Antibody mutations at an interface with YoeB

The target is the bacterial putative mRNA interferase YoeB.

Target sequence: MKDGQPRDAVFDPAFREDLRFWVRTNPRTALKVLRLVDAVLRDPFDGLGKPEPLRHRLAGTWSRRIDKENRLVYQVDDDRVYFLAARYHY

Starting antibody Fv, numbered sequentially along each chain: VH: QVQLVQSGAEVKKPGASVKVSCKAFGYTFLAAYMHWVRQAPGQGLEWVGWILPAKSETNYAQKFQGRVTMTRDTSISTAYMELSRLRSDDTAVYYCARFYYDLHTKKYTAYWGQGTMVTVSS VL: DIQMTQSPSSVSASVGDRVTIACRASQSIDDYLNWYQQRPGKAPQLLIYAASNLHSGVPSRFSGSGSGTDFTLTINSLQPEDFATYYCQQEDDKSITFGGGTKLEIK

Predicted structure:
Amino acid sequence: MKDGQPRDAVFDPAFREDLRFWVRTNPRTALKVLRLVDAVLRDPFDGLGKPEPLRHRLAGTWSRRIDKENRLVYQVDDDRVYFLAARYHY
Amino acid sequence: QVQLVQSGAEVKKPGASVKVSCKAFGYTFLAAYMHWVRQAPGQGLEWVGWILPAKSETNYAQKFQGRVTMTRDTSISTAYMELSRLRSDDTAVYYCARFYYDLHTKKYTAYWGQGTMVTVSS
Amino acid sequence: DIQMTQSPSSVSASVGDRVTIACRASQSIDDYLNWYQQRPGKAPQLLIYAASNLHSGVPSRFSGSGSGTDFTLTINSLQPEDFATYYCQQEDDKSITFGGGTKLEIK
Repeated sequence: MKDGQPRDAVFDPAFREDLRFWVRTNPRTALKVLRLVDAVLRDPFDGLGKPEPLRHRLAGTWSRRIDKENRLVYQVDDDRVYFLAARYHY
Repeated sequence: QVQLVQSGAEVKKPGASVKVSCKAFGYTFLAAYMHWVRQAPGQGLEWVGWILPAKSETNYAQKFQGRVTMTRDTSISTAYMELSRLRSDDTAVYYCARFYYDLHTKKYTAYWGQGTMVTVSS
Repeated sequence: DIQMTQSPSSVSASVGDRVTIACRASQSIDDYLNWYQQRPGKAPQLLIYAASNLHSGVPSRFSGSGSGTDFTLTINSLQPEDFATYYCQQEDDKSITFGGGTKLEIK
């Protein structure tokens, strides 16, 4: 999996709810979230949105910046990425 | 499962350097901080610092600033801690450790290496 | 760095006793406080995370409480395997700090 094969994406129910929220309220943000998802799948640890690991009760997850108040939160496994949230600042 | 395997015991003289390795198994090495913690004989646990392998970013306890360097080799999933200008009070067991909360499964755990005894004596 | 003050430094107790260990942070760390058990010659093992949550496989006789600056580990009905050293650990900041430890010895 580390030899350049893309990881599968798993979209958690909370992430899908957040994406629906953006589709309804700010479609430009929804498109940015999907662009960040693509960037994560390409390289979970570098690239668009200032990827950084989260700490505390979110330790073991990563975030990318959507805007000042919102983050894309995801967890990286060897063969998949779990997308957990796309709203609020954790 | 997750396992952290460290290099063997070292005996050093004051003024020398030591480099301890910690090889990670069973998780995505790049995704998580690797911490280093030491324990002098009969004493408590003392945090030395962490490295984030994905970015080679480090953060060292103030006490060790200027003497510790943490690095990694991502091709073999191995973290290193090098401590220079050794003193007798650097004699300790040095552990690598990984702390992890899996938000998907909602479980937190800590994994520790077996420890590396470093003895500094004249 | 956040300072962690742990008390007592040692306690002598018998099997079946109840023991309470305190840990105080120099500033509020919310509930970002973990407890570890360490046997001689072994690496520390996680007991409690986020102040009050038992780690998998930890017996229910262990419990944790507190938030902010004051935290407590309680061991009910001590067993022979509980005689070890206990450490609190903060992880609220980018750094980590341990308490000085509490050695629990058989009376």

All structures and effects described here are predicted; none comes from a measurement.

What happens when heavy-chain Y33D and Y101E are made in the starting design?

Result: The pair is predicted to be deleterious, and the start remains the running best. Heavy-chain Y33 rests on target P53, while heavy-chain Y101 lies against target R57 and A59 and shares a backbone hydrogen bond with A59. The mutant cannot be placed reliably, but two acids probably substitute poorly for these aromatic surfaces.

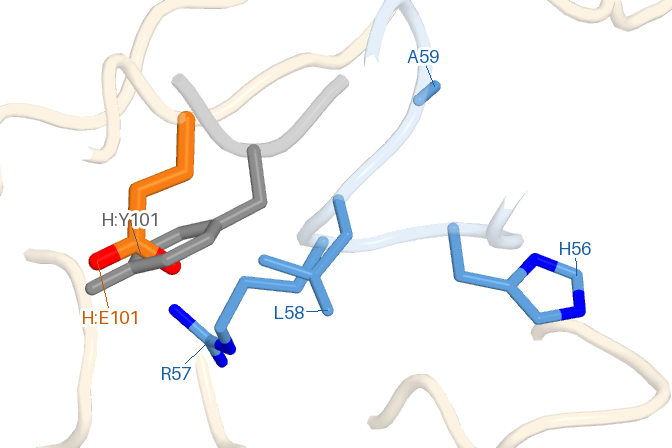
Heavy-chain Y101E is shown with the old side chain in gray, the new one in orange, and target H56, R57, L58 and A59 in blue. Dashes in these pictures mark polar contacts in a single prediction; the discussion ignores those that don't recur across predictions.

How does heavy-chain K55F fare with light-chain E91L?

Result: This mutant is predicted to be deleterious. Heavy-chain K55 hydrogen-bonds to the backbone of target P51, which a phenylalanine side chain cannot do. Light-chain E91 bonds to target H56 through its backbone, which leucine could retain. With no dependable model of the mutant complex, the cause stays open.

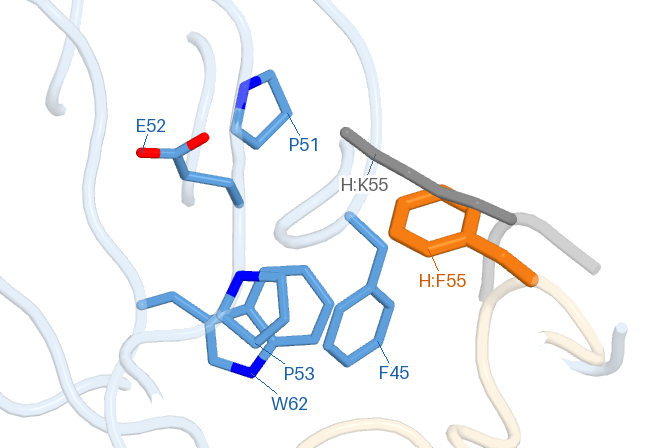
Heavy-chain K55F is shown with target F45, P51, E52, P53 and W62.

What is the effect of light-chain D31E and Y32R?

Result: The mutations are predicted to be neutral and are not kept. Light-chain position 31 loses its salt bridge to target R57. Where light-chain Y32 touches target H56, the new arginine leans on target R57 despite their like charges. This patch seems tolerant of change.

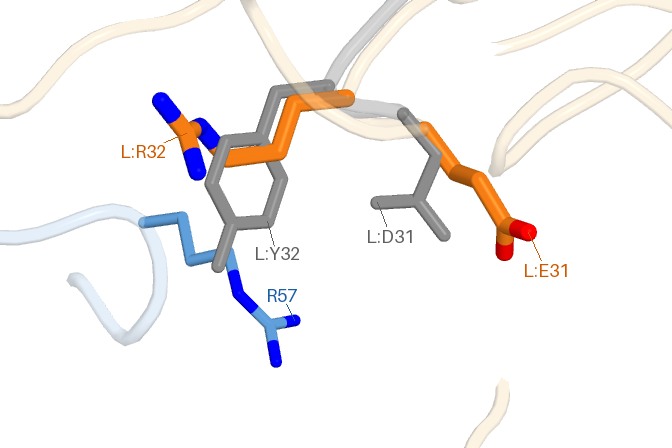
Light-chain D31E and Y32R appear beside target R57, with the old binder laid onto the new pose.

What follows from heavy-chain A54Q with light-chain Y32M?

Result: The combination is predicted to be deleterious. Heavy-chain A54 fits against target F45 and W62, and light-chain Y32 against target H56. The mutant's placement is uncertain, but glutamine may be too long and polar for a site beside two aromatic rings.

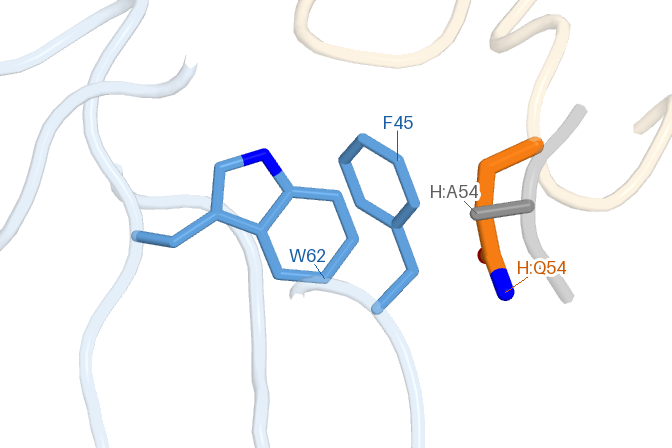
Heavy-chain A54Q is shown with target F45 and W62.

How do heavy-chain Y100F and H104L compare with the running best?

Result: This mutant is predicted to be beneficial and becomes the running best. Heavy-chain Y100 only grazes target A59, G60 and Q75, whereas phenylalanine settles against G60. Heavy-chain H104 brushes target D12, Q75 and Y82, whereas leucine packs against Q75 and Y82. Less polar side chains appear to fit this surface better, though neither mutation is tested alone.

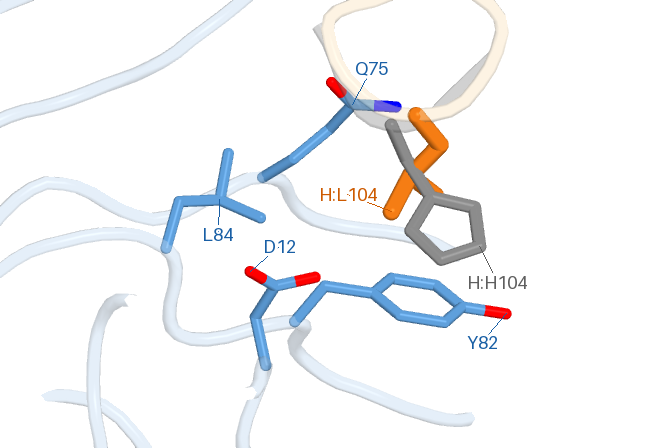
Heavy-chain H104L is shown with target D12, Q75, Y82 and L84.

What does adding heavy-chain A31V and light-chain K94D do?

Result: The pair is predicted to be strongly deleterious. Heavy-chain A31 sits against target F45, its backbone hydrogen-bonded to target W62, while light-chain K94 hardly reaches target R55. No reliable complex emerges. The branched valine may crowd a close approach that alanine allows.

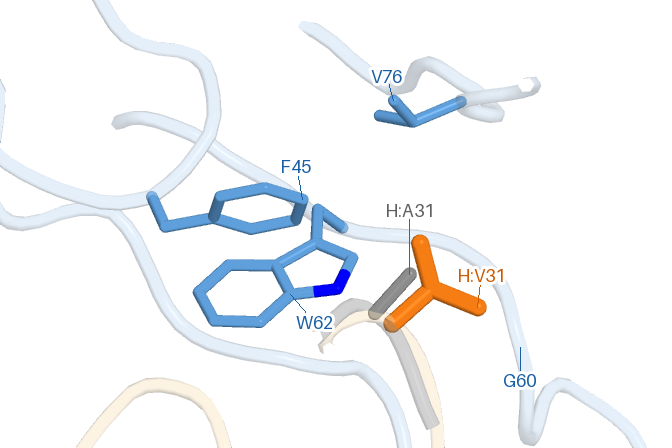
Heavy-chain A31V is shown with target F45, G60, W62 and V76.

What if heavy-chain A31V comes with heavy-chain T105D instead?

Result: This too is predicted to be strongly deleterious. The new contacts are again unresolved, but heavy-chain T105 has no consistent target contact to lose, so suspicion falls on valine.

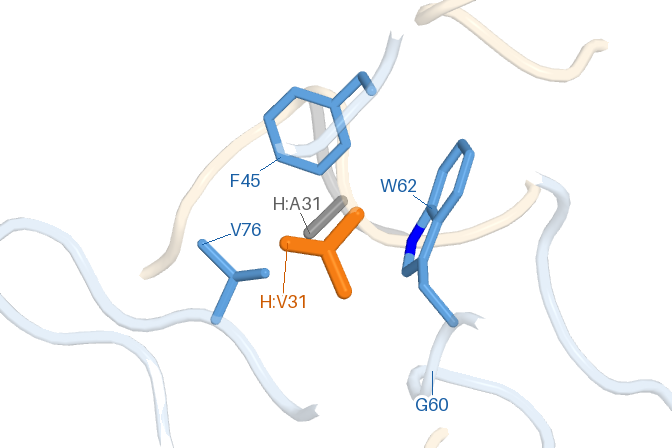
Target F45, G60, W62 and V76 are drawn around heavy-chain A31V.

How does heavy-chain A31V behave alongside light-chain Y32D?

Result: The mutant is predicted to be strongly deleterious. It lacks the light-chain ring that meets target H56 and R57, and cannot be positioned with confidence. Similar outcomes with three different partners suggest that heavy-chain position 31 has little room for valine.

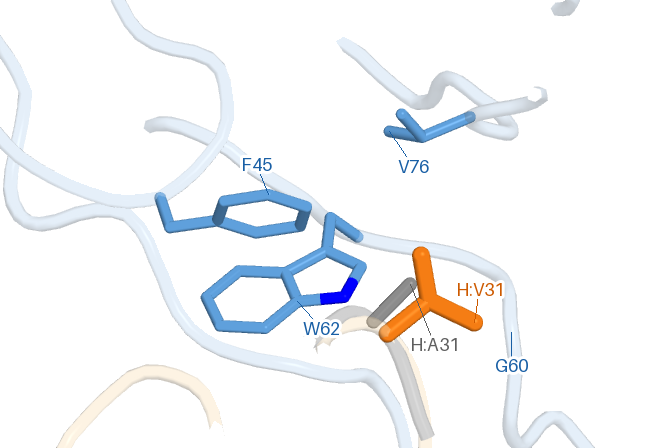
Heavy-chain A31V appears near target F45, G60, W62 and V76.

What comes of heavy-chain Y33A and Y101F?

Result: Together they are predicted to be strongly deleterious. In the running best, heavy-chain Y33 contacts target P53 and R55, and heavy-chain Y101 contacts target R57 and L58 while bonding backbone to backbone with target A59. Phenylalanine removes only a hydroxyl and alanine a whole ring, making Y33A the likelier cause, although no trustworthy mutant structure confirms it.

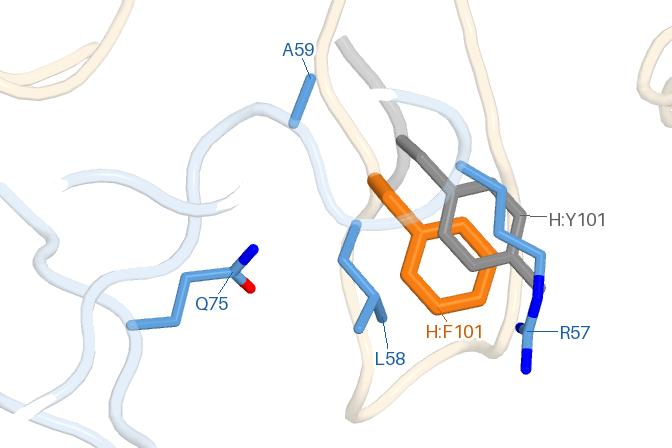
Heavy-chain Y101F is shown with target R57, L58, A59 and Q75.

What is expected from heavy-chain Y33D with A54Y?

Result: The mutations are predicted to be deleterious. Heavy-chain D33 forms a salt bridge with target R55 but gives up the packing on target P53. Heavy-chain Y54 keeps target F45 and loses W62. Heavy-chain T28 and Y101 gain some packing, but Y101 leaves target R57, and heavy-chain K55 and D102 lose hydrogen bonds to target P51 and Q75, respectively. The new salt bridge apparently cannot repay these losses.

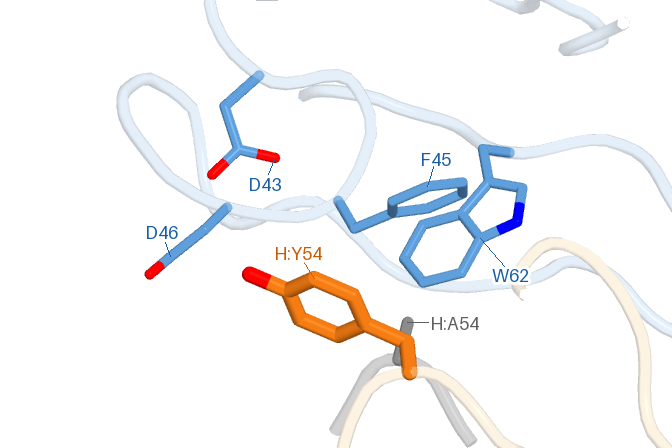
Heavy-chain A54Y is shown with target D43, F45, D46 and W62.

How does the design respond to heavy-chain T28R and L104I?

Result: This pair is predicted to be strongly deleterious. Heavy-chain T28 hydrogen-bonds to both the side chain and backbone of target D78, and heavy-chain L104 lies on target Q75 and Y82. The mutant's arrangement is unclear. Arginine may be too long for those bonds despite its complementary charge, or isoleucine's branching may fit poorly.

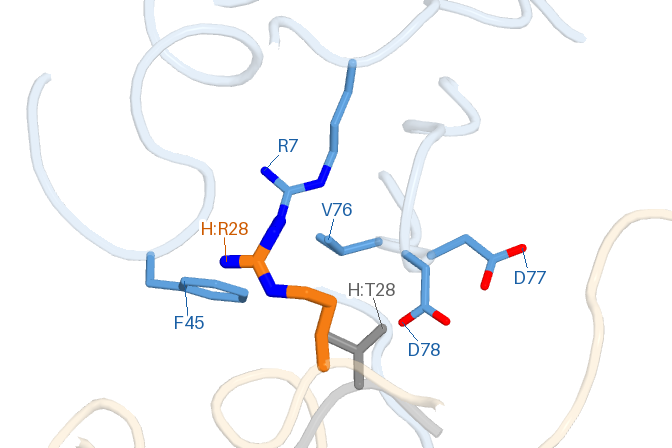
Heavy-chain T28R is shown with target R7, F45, V76, D77 and D78.

What do heavy-chain L30K and light-chain Y32D change?

Result: The mutant is predicted to be neutral, so the running best stands. Lysine preserves leucine's contact with target F45, presumably through its hydrocarbon stem. Light-chain D32 trades packing on target H56 and R57 for a salt bridge with R57, and heavy-chain F100 picks up target Q75. Tolerance of Y32D here further implicates A31V in their earlier pairing.

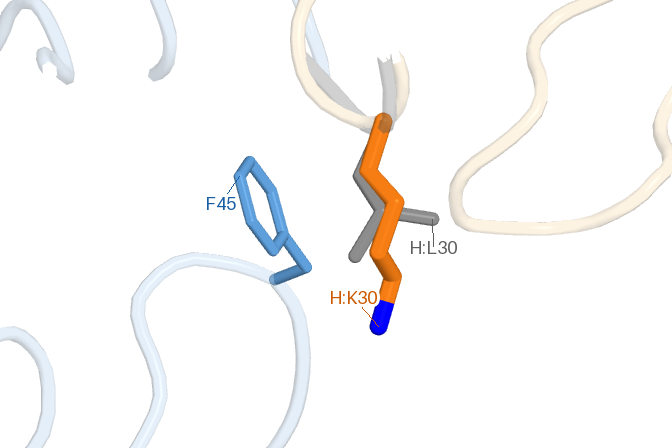
Heavy-chain L30K is shown beside target F45.

What if heavy-chain L30K is paired with light-chain D31K?

Result: This pairing is predicted to be beneficial, and both mutations enter the running best. Heavy-chain K30 retains target F45, reaches target M1 and D3, and forms a salt bridge with D3. Light-chain K31 gives up the bridge to target R57 and finds no stable partner. The D3 bridge is a plausible source of the gain, but it is absent from the previous L30K mutant, so L30K alone cannot take the credit.

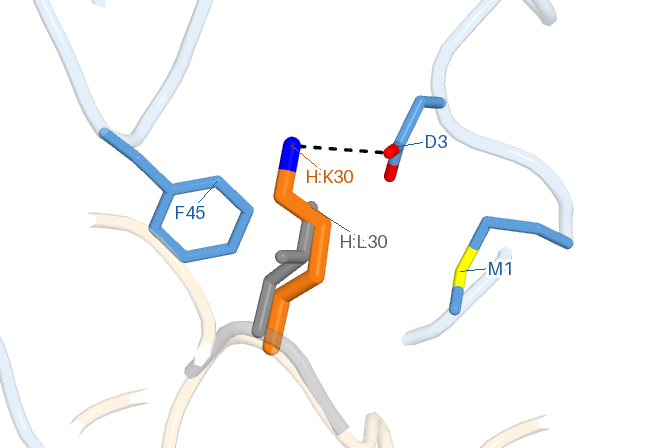
Heavy-chain L30K is shown with target M1, D3 and F45.

How does heavy-chain Y33I fare with light-chain K31W?

Result: The two are predicted to be deleterious. Heavy-chain Y33 now rests on target P53 and A59, whereas isoleucine merely skims target P53 and R55. Heavy-chain Y101 gains backbone hydrogen bonds, but heavy-chain F100 loses target G60, and heavy-chain D102 and L103 lose their bonds to target Q75. Neither residue at light-chain position 31 steadily engages the target, which points to the missing tyrosine ring.

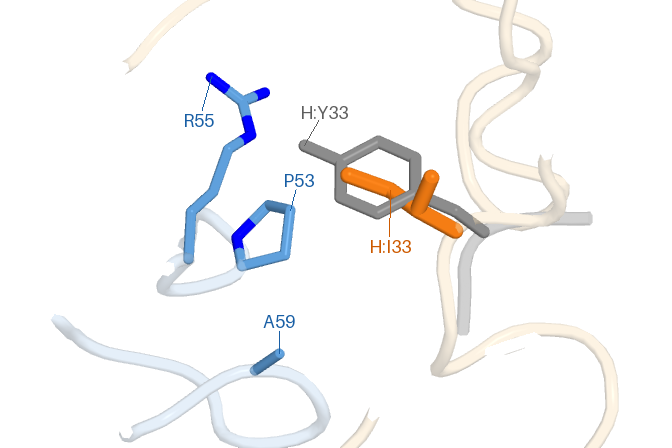
Heavy-chain Y33I is shown with target P53, R55 and A59.

What is the effect of heavy-chain T28S and D102S?

Result: The mutant is predicted to be strongly beneficial and becomes the running best. Heavy-chain T28 bonds only to target D78; serine hydrogen-bonds to target D3 and R7 while holding D78 through packing and its own backbone. Heavy-chain S102 loses aspartate's bond to target Q75 and just brushes Q75 and D77.

The antibody also shifts. Heavy-chain A31 gains target V76 but loses its bond to W62, heavy-chain Y33 leaves target P53 and joins heavy-chain W50 on target R55, and heavy-chain F100 leaves target G60. The smaller side chains may permit a better overall seating, though their contributions cannot be separated.

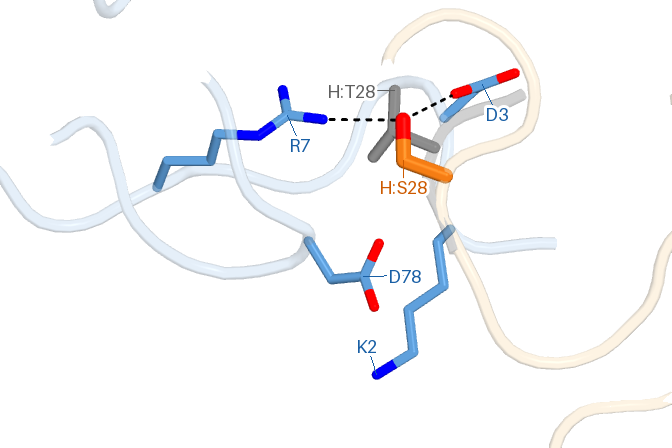
Heavy-chain T28S appears with target K2, D3, R7 and D78, with the old binder laid onto the new pose.

What happens with heavy-chain F100H and light-chain I29L?

Result: The pair is predicted to be strongly deleterious. Heavy-chain F100 lies against target Q75 and D77, while histidine makes only glancing contact with target A59 and G60. The antibody moves again: heavy-chain A31 regains its bond to target W62 and heavy-chain Y33 and L103 add packing, but heavy-chain S28 loses its bonds to target D3 and R7 and its packing on D78. Light-chain position 29 has no lasting target contact either way, so the phenylalanine probably helps hold the favored orientation.

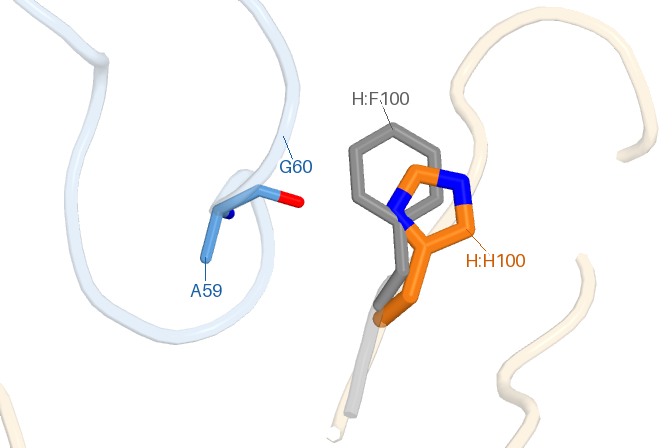
Heavy-chain F100H appears with target A59 and G60, with the old binder laid onto the new pose.

The overall best carries heavy-chain T28S, L30K, Y100F, D102S and H104L with light-chain D31K, a set predicted to be strongly beneficial relative to the start.

Final sequence: VH: QVQLVQSGAEVKKPGASVKVSCKAFGYSFKAAYMHWVRQAPGQGLEWVGWILPAKSETNYAQKFQGRVTMTRDTSISTAYMELSRLRSDDTAVYYCARFFYSLLTKKYTAYWGQGTMVTVSS VL: DIQMTQSPSSVSASVGDRVTIACRASQSIDKYLNWYQQRPGKAPQLLIYAASNLHSGVPSRFSGSGSGTDFTLTINSLQPEDFATYYCQQEDDKSITFGGGTKLEIK

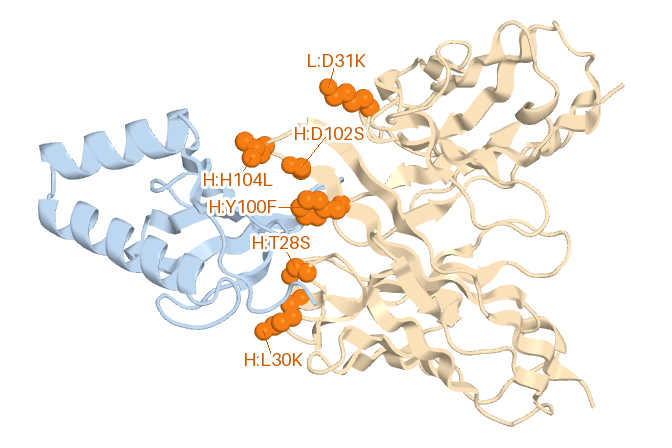
The whole final complex is shown with the target in pale blue, the binder in pale orange, and side chains that differ from the start as orange spheres.

The predictions favor an interface carried mainly by the heavy chain. There they favor a small hydrogen-bonding serine at 28 and a lysine at 30 near target D3, and alanines at 31 and 54 against target F45. They also favor aromatic rings at heavy-chain 33, 100 and 101, facing target R55, Q75 and L58, respectively, and leucines at heavy-chain 103 and 104 on target Y82, with a small serine at heavy-chain 102. Heavy-chain L52 and K55 cover target P53 and W62. Light-chain E91 and D93 meet the target stretch from R55 to L58, while light-chain 31 and 32 appear more permissive.

Because the mutations come in pairs, these preferences are inferences. The predictions argue against enlarging heavy-chain 31 or 54, removing the ring at heavy-chain 33, or placing arginine at heavy-chain 28 or histidine at heavy-chain 100. They also caution against sacrificing heavy-chain packing for a salt bridge.